# Shaping a minibinder against the enamine deaminase RidA

Our target was RidA, an enamine deaminase from Alphaproteobacteria. The site was a helical surface, rich in alanine and phenylalanine with a few charged residues, together with the neighbouring loops. All the structures here were computed rather than measured, so every effect on binding is a prediction.

The target sequence: MTDRKITEIRCAEAPPPGGHYAQAVLHGDTLYISGQLGVTKDTPDADTVPIADQMAFALGNIAAIGRVVGAGVDDIVRCTVYVADIAHWDEANRAYAAFFGAHRPARSIVPCGPLHFGALIEIDAVVAVSA

The starting binder, 85 residues long: MSRVLKKYPELPDAYLIAFFAILGAADIELSEEELEELIEKYLDYFVERGLVKTDREFAEYFMKHPKETAEVRDKLLEEMKERKR

Backbone model:
Amino acid sequence: MTDRKITEIRCAEAPPPGGHYAQAVLHGDTLYISGQLGVTKDTPDADTVPIADQMAFALGNIAAIGRVVGAGVDDIVRCTVYVADIAHWDEANRAYAAFFGAHRPARSIVPCGPLHFGALIEIDAVVAVSA
Amino acid sequence: MSRVLKKYPELPDAYLIAFFAILGAADIELSEEELEELIEKYLDYFVERGLVKTDREFAEYFMKHPKETAEVRDKLLEEMKERKR
């Protein structure tokens, strides 16, 4: 146990894991946050929820998880943004840019096909954590 | 510290979600003060109506009632747009 230095991080303010994965894992000075969907299982007509709202929700959950280990939005070093259809690329990019402002994490936007619950986006993140 | 975060110290995650939902939907430029005003009015809507008291409740409400939350945001943005004309 103590030799591995891999710590599961749990944030009560973000959706709990829905499968065989951790919400986030801390290893060394790096936090790996599992994909955060742009909606929940209880969201009605999820594919009609504006991408701006889905982006705010997903990145808001990422920020909440990071706060558990004392990290802020400026500590996010990489995001992978999954979009359900390439047609969403421009809108997702605008919402993402609005979220991060002057901060520019490393990024990929990946068209992936249908996401759980009808979500239009899902985002994972890698976060730098100070000791 | 944001004056909205001072007003609602129990809602730091709701503040972030609101901040970025508003900013992502805006079709006008917003100053920092204008954005703070919009976030305050947005959170006021939910808190004053007893709909949310915690970040968890806000996040759940935000995605369980996406039509209402978008309408509140869009009305606030439209009012700001009219004021800036």
């Amino acid at each position: 146990m103590t030799d591995r230095k891999i710590t599961e991080i749990r944030c009560a303010e973000a959706p709990p894991p829905g499968g065989h994965y951790a919400q986030a894992v801390l290893h060394g000075d790096t936090l790996y946050i599992s994909g955060q969907l742009g909606v929940t299982k209880d969201t009605p007509d999820a594919d009609t929820v504006p991408i701006a709202d889905q982006m705010a929700f997903a990145l808001g959950n990422i920020a909440a998880i990071g706060r558990v280990v004392g990290a802020g939005v400026d500590d996010i070093v990489r995001c992978t943004v999954y979009v359900a259809d390439i047609a969403h690329w421009d809108e997702a990019n605008r919402a993402y840019a609005a979220f991060f402002g002057a901060h520019r994490p490393a990024r990929s936007i990946v068209p992936c096909g249908p996401l759980h619950f009808g979500a239009l986006i899902e985002i994972d993140a890698v976060v730098a954590v100070s000791a | 510290m944001s004056r909205v975060l001072k007003k609602y110290p129990e809602l730091p995650d709701a503040y972030l979600i609101a901040f970025f939902a508003i900013l992502g939907a805006a079709d006008i430029e917003l100053s920092e003060e204008e954005l703070e005003e919009l976030i305050e009015k947005y959170l006021d809507y939910f808190v004053e109506r007893g709909l949310v008291k915690t970040d968890r409740e806000f996040a759940e409400y935000f995605m369980k009632h996406p039509k209402e939350t978008a309408e509140v945001r869009d009305k606030l943005l439209e009012e700001m747009k009219e004021r800036k004309r």

At the outset, the binder's second helix lay along target Ala56, Ala64, Arg67, Ala98 and Phe99. Its fourth and fifth helices met target Asp53, Phe57, the loop from Val39 to Val49, and Ala12 and Glu13. Each step mutated one binder residue in the parent sequence, meaning the best design so far, and was judged against that parent.

## Pro66Met

The modelled interface deteriorated sharply with Pro66Met. In the binder's fifth helix, Pro66 had rested against target Pro44 and Val49, but the mutant could not be placed reliably on the target. Methionine is also hydrophobic, so that property alone seemed insufficient here.

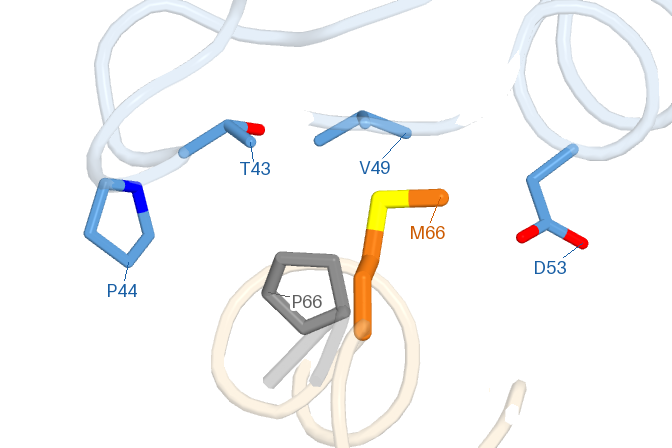
Binder mutation Pro66Met near target Thr43, Pro44, Val49 and Asp53, with the old side chain gray, the new one orange and target residues blue. Dashes in these pictures mark polar contacts in a single prediction; some don't hold up in repeat predictions, and the text doesn't count them.

## Pro66Leu

Pro66Leu caused a large decrease in predicted affinity. The shorter, branched leucine also left no trustworthy model of the complex. Proline's compact ring may have suited target Pro44 and Val49, or its constrained backbone may have shaped the binder's helix; the two replacements could not separate these ideas.

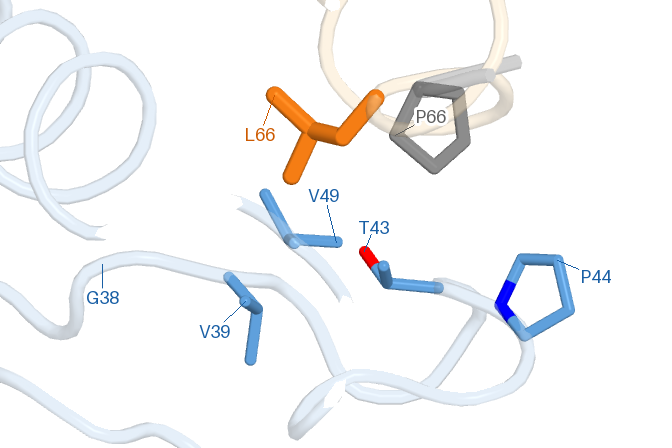
Binder mutation Pro66Leu beside target Val39, Thr43, Pro44 and Val49.

## Asp13Pro

With Asp13Pro, predicted affinity fell steeply. Asp13, in the binder's second helix, had touched target Ala64 and formed a salt bridge with Arg67, while sitting near the like charge of target Glu13. Proline kept only the Ala64 contact, and binder Phe20 lost target Ala98. That distant change suggested that proline, which lacks a backbone amide hydrogen, had disturbed the helix or its seating.

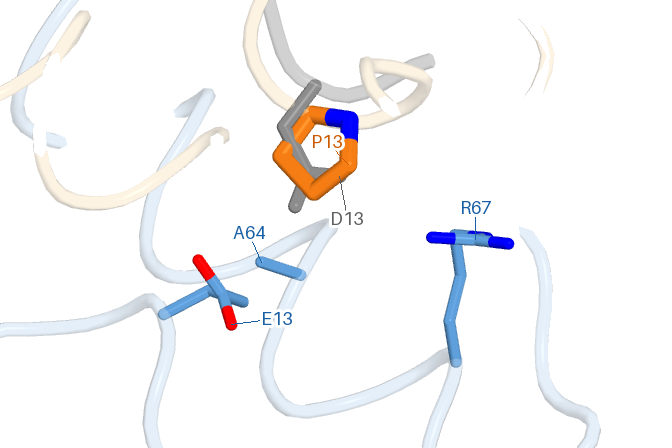
Binder mutation Asp13Pro with target Glu13, Ala64 and Arg67.

## Asp55Glu

Asp55Glu decreased predicted affinity. Asp55, in the binder's fourth helix, had only grazed target Glu13, whereas the longer glutamate pressed against it. Elsewhere, binder Met63 gained target Gly38, and binder Arg56 lost its hydrogen bond to the backbone of target Ala12. Crowding two negative side chains together was a plausible cause of the decline.

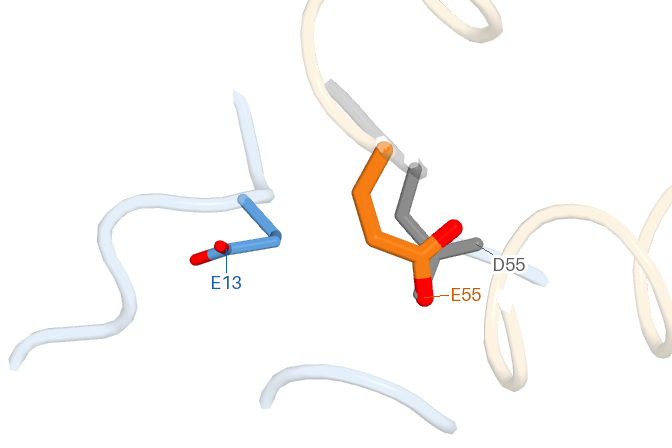
Binder mutation Asp55Glu next to target Glu13.

## Met63Glu

The modelled interface deteriorated greatly on making Met63Glu. From the binder's fourth helix, Met63 had nestled among target Val39, Thr40, Val49 and Phe57, with a backbone hydrogen bond to Thr43. Glutamate gave no dependable binding arrangement, perhaps because a carboxylate is costly to strip of water in such largely nonpolar surroundings.

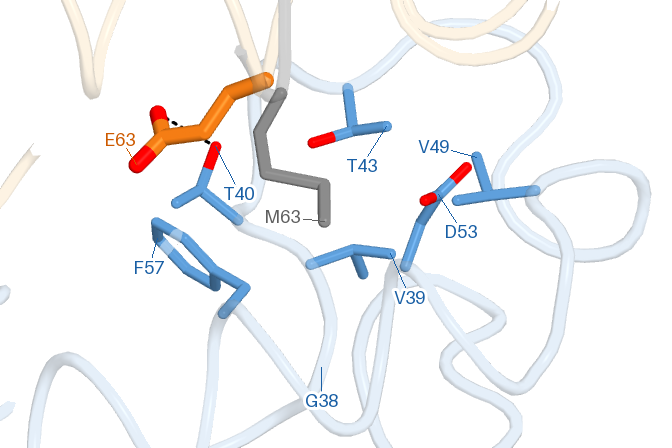
Binder mutation Met63Glu among target Val39, Thr40, Thr43, Val49 and Phe57.

## Leu23Trp

Predicted affinity went down with Leu23Trp. Leucine, in the binder's second helix, had sat snugly against target Ala98, but tryptophan made only marginal contact with it. The broad, rigid indole apparently could not settle where leucine had, so a larger side chain delivered less packing.

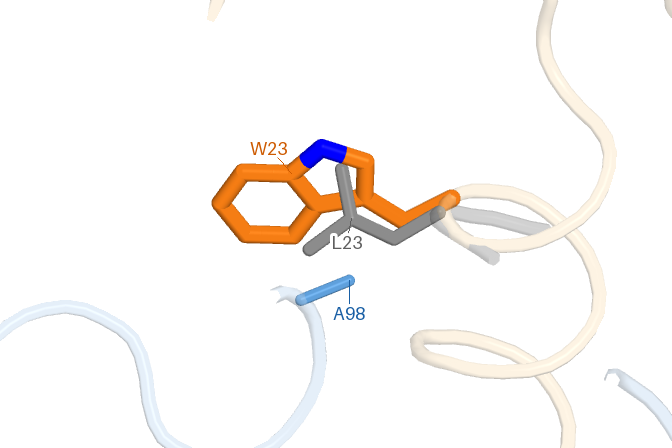
Binder mutation Leu23Trp beside target Ala98.

## Met63Tyr

Met63Tyr brought a steep drop in predicted affinity. Where methionine had fitted between the target's loop and Phe57, tyrosine left the binder's placement uncertain. Since tyrosine is uncharged, shape probably mattered too: a flat ring cannot bend as methionine does. The starting design was still the parent sequence.

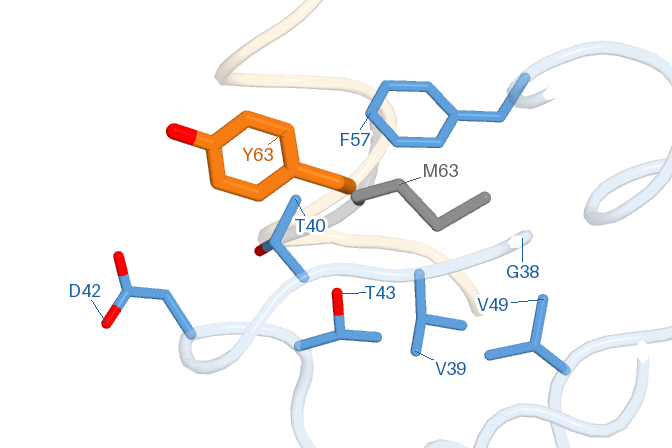
Binder mutation Met63Tyr among target Val39, Thr40, Thr43, Val49 and Phe57.

## Asp13Ile

The modelled interface improved with Asp13Ile. Isoleucine gave up the salt bridge but lay against both target Ala64 and Arg67, and it removed a negative charge near target Glu13. An arginine offers a nonpolar stem as well as a charged tip, which may explain the fit. Binder Arg56 again lost its hydrogen bond to target Ala12, so that bond appeared dispensable. Ile13 entered the parent sequence.

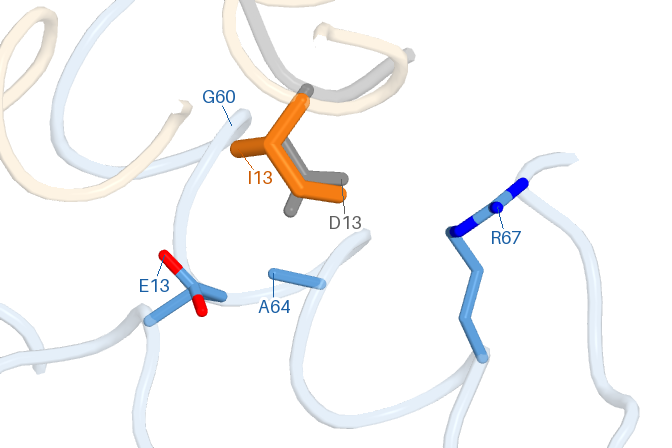
Binder mutation Asp13Ile with target Glu13, Gly60, Ala64 and Arg67.

## Lys64Ile

Lys64Ile left predicted affinity essentially unchanged. At the end of the binder's fourth helix, lysine had merely brushed target Asp42 and Pro44, and isoleucine did the same. The position seemed too peripheral for either charge or hydrophobicity to matter much, and lysine stayed.

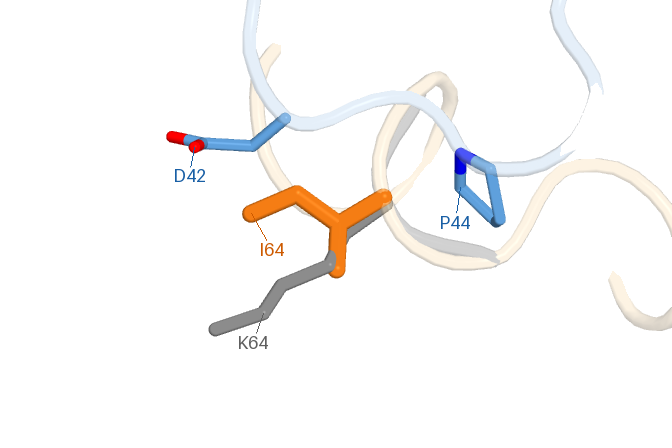
Binder mutation Lys64Ile near target Asp42 and Pro44.

## Arg56Trp

With Arg56Trp, the modelled interface held about steady. In this parent, binder Arg56 only skimmed target Ala12 and Glu13. Tryptophan spread across target Glu13, Ala14 and Pro15, and a backbone hydrogen bond formed to Glu13. These added contacts did not explain the flat outcome, and the mutation was not kept.

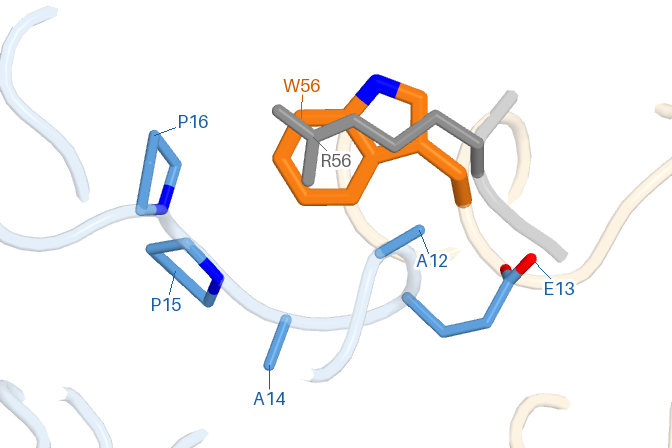
Binder mutation Arg56Trp along target Ala12, Glu13, Ala14 and Pro15.

## Met63Glu with Ile13 present

Met63Glu, now made in the parent carrying Ile13, again lowered predicted affinity drastically. No credible complex emerged once methionine's packing against the target's loop and Phe57 was removed. The gain on the second helix evidently could not compensate.

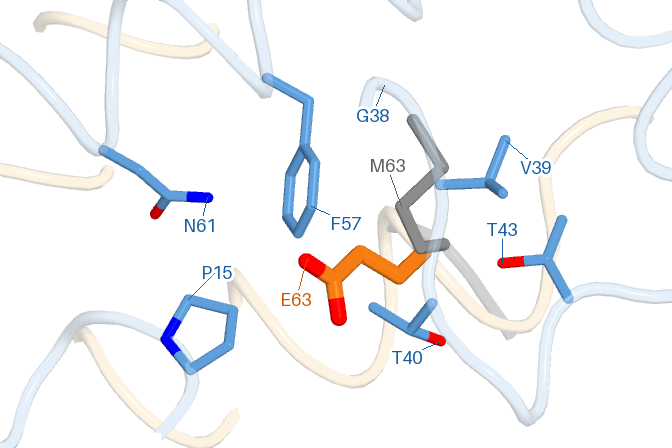
Binder mutation Met63Glu, laid onto the earlier design's pose, with target Val39, Thr40, Thr43 and Phe57.

## Met63Lys

A severe deterioration of the modelled interface followed Met63Lys. Lysine is unbranched and flexible like methionine, yet it produced no reliable placement. With both signs of charge now tried, the pocket formed by target Val39, Thr40, Val49 and Phe57 seemed to disfavor a charged tip of either kind.

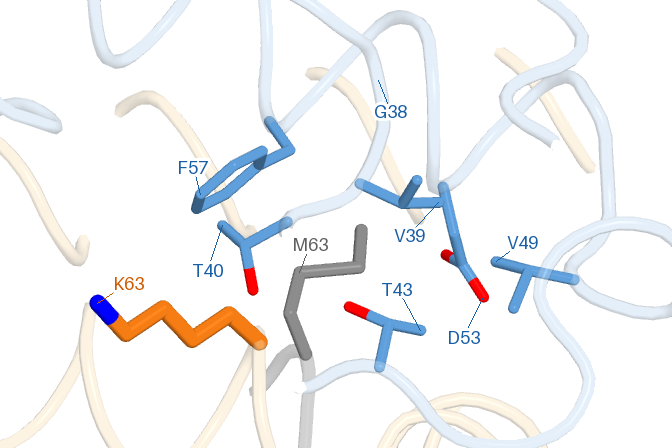
Binder mutation Met63Lys among target Val39, Thr40, Val49, Asp53 and Phe57.

## Phe62Tyr

Phe62Tyr reduced predicted affinity. Phe62, in the binder's fourth helix, had leaned on target Asp53 and Phe57. Tyrosine kept the Phe57 contact and exchanged packing against Asp53 for a hydrogen bond. A hydroxyl must give up water to make such a bond, and here the exchange may not have paid.

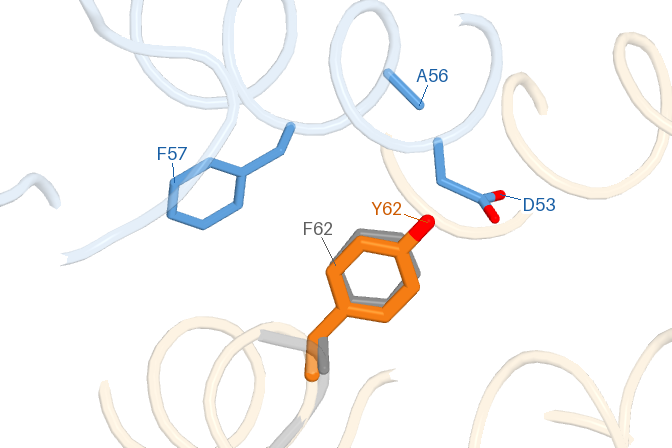
Binder mutation Phe62Tyr with target Asp53, Ala56 and Phe57.

## Ile17Met

Predicted affinity increased with Ile17Met. In this parent, Ile17 of the binder's second helix lay against target Gly60. Methionine retained that contact and also reached Phe57, while binder Met63 gained contact with target Asp53. Glycine leaves a hollow on a helix surface, and the slender methionine could probably cross it to the aromatic ring. Met17 joined Ile13 in the parent sequence.

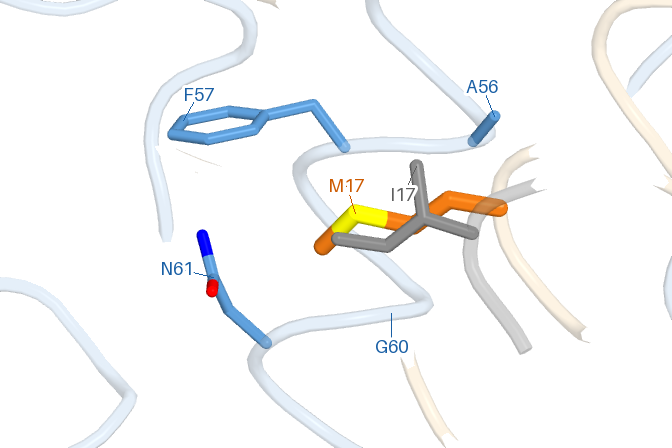
Binder mutation Ile17Met with target Ala56, Phe57, Gly60 and Asn61.

## Ile13Glu

Ile13Glu made the modelled interface deteriorate markedly. Binder Ile13 by now covered target Gly60, Ala63, Ala64 and Arg67. Glutamate formed a salt bridge with Arg67 but otherwise kept only Ala64. Together with the earlier aspartate, this suggested that covering the nonpolar patch was worth more than pairing with the arginine.

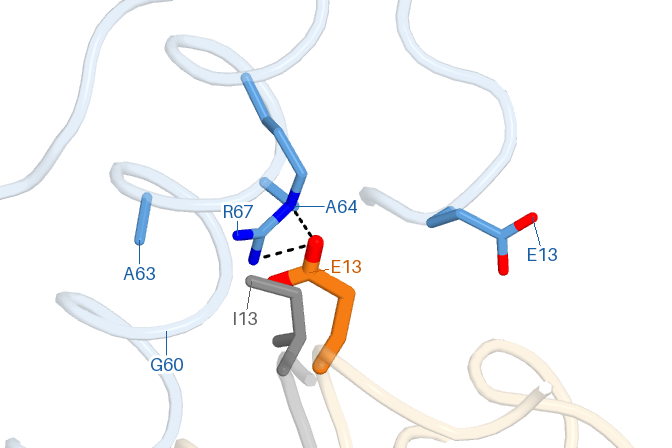
Binder mutation Ile13Glu with target Gly60, Ala63, Ala64 and Arg67.

## Gly24Ala

Predicted affinity hardly moved with Gly24Ala. Gly24, in the binder's second helix, had been just within reach of target Ala52, and alanine added only a glancing touch on Ala98. The methyl group seemed to fit without burying much surface, and the parent kept glycine.

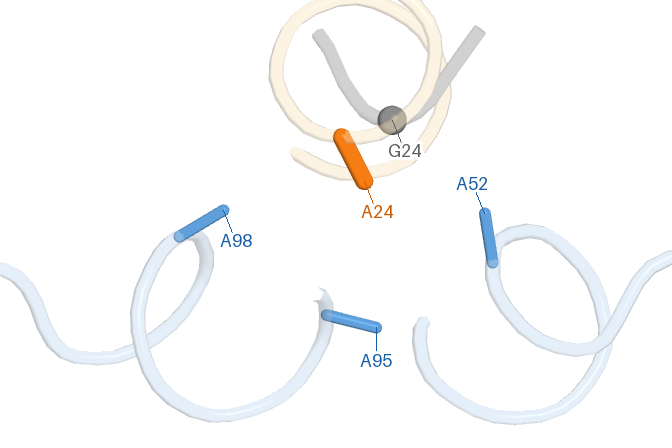
Binder mutation Gly24Ala near target Ala52, Ala95 and Ala98.

## Met63Leu

Met63Leu produced a large fall in predicted affinity. Methionine had been touching target Val39, Thr40, Val49, Asp53 and Phe57, and even this conservative replacement left the complex unresolved. Leucine is nonpolar but shorter and branched, so the pocket appeared to need methionine's reach and flexibility as well as its neutrality.

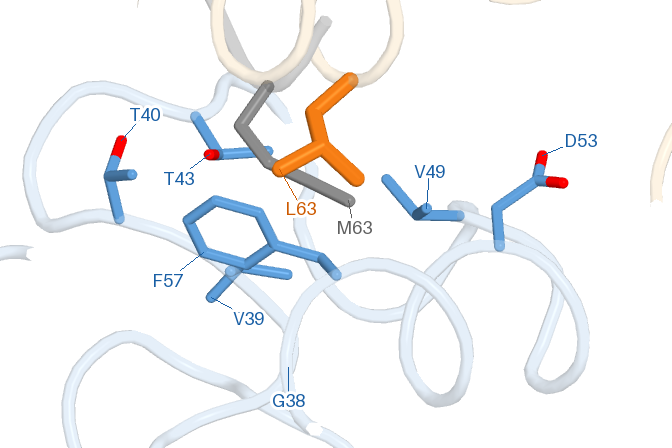
Binder mutation Met63Leu among target Val39, Thr40, Val49, Asp53 and Phe57.

## Met17Phe

With Met17Phe, the modelled interface deteriorated substantially. Phenylalanine kept target Phe57 and Gly60 and added Ala56. However, binder Ile13 lost target Gly60 and Ala63, and binder Met63 lost target Val49. The rigid ring may have acted as a wedge, gaining contact locally while loosening other parts of the interface.

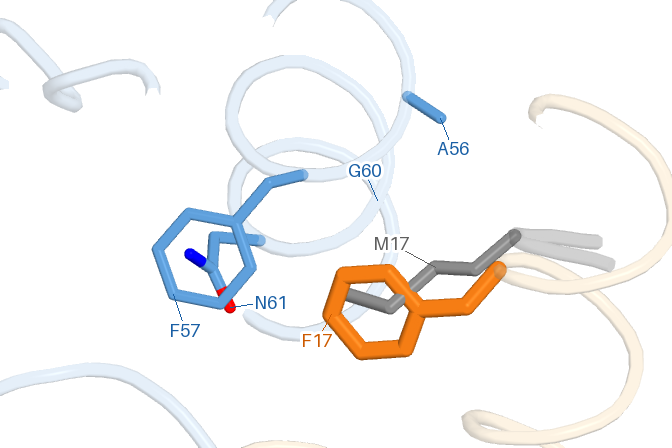
Binder mutation Met17Phe with target Ala56, Phe57, Gly60 and Asn61.

## Phe20Ala

Phe20Ala increased predicted affinity. Phe20, in the binder's second helix, had rested on target Ala98 and Phe99. Alanine gave up Ala98, kept Phe99 and met Ala56, while binder Phe19 now reached target Phe99 too. Removing the ring probably let the helix settle closer, and Ala20 was carried forward.

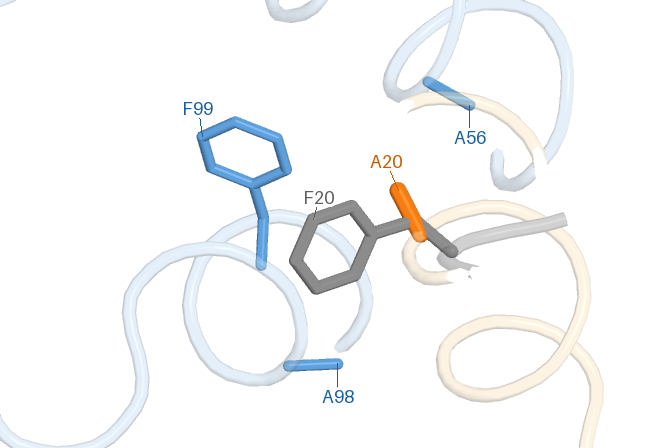
Binder mutation Phe20Ala with target Ala56, Ala98 and Phe99.

## Asp13Ile/Ile17Met/Phe20Ala

The best design combined Asp13Ile/Ile17Met/Phe20Ala, all in the binder's second helix. Its interface was modelled with confidence, and its predicted affinity was far above that of the starting design.

The final sequence: MSRVLKKYPELPIAYLMAFAAILGAADIELSEEELEELIEKYLDYFVERGLVKTDREFAEYFMKHPKETAEVRDKLLEEMKERKR

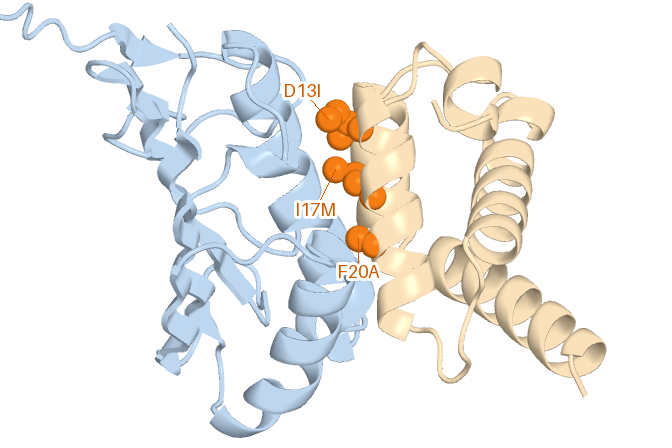
The whole final complex, with the target pale blue, the binder pale orange and the side chains that differ from the start as orange spheres.

## What the predictions favored

This target favored closely fitted nonpolar side chains. Along the binder's second helix, that meant isoleucine at 13 over target Gly60, Ala63, Ala64 and Arg67, flexible methionine at 17 reaching target Phe57, and small alanine at 20 facing target Ala56 and Phe99. Binder Phe19 and Leu23 extended this surface to target Phe99 and Ala98.

The most sensitive positions faced the target's loop: binder Met63 and Pro66 tolerated none of the replacements tried. Beside them, the predictions preferred phenylalanine to tyrosine at binder position 62. Binder Pro12 against target Arg67 and the salt bridge from binder Arg73 to target Asp53 persisted, but were never tested. The mutations at binder positions 24, 56 and 64 made little difference.

The predictions argued against an acid or proline at binder position 13, a longer acid at 55 near target Glu13, bulky rings at 17, 20 and 23, and charge, branching or a ring at 63. A new hydrogen bond or salt bridge was no guarantee of improvement; the favored side chains were those that fitted the target while leaving their neighbours room to pack.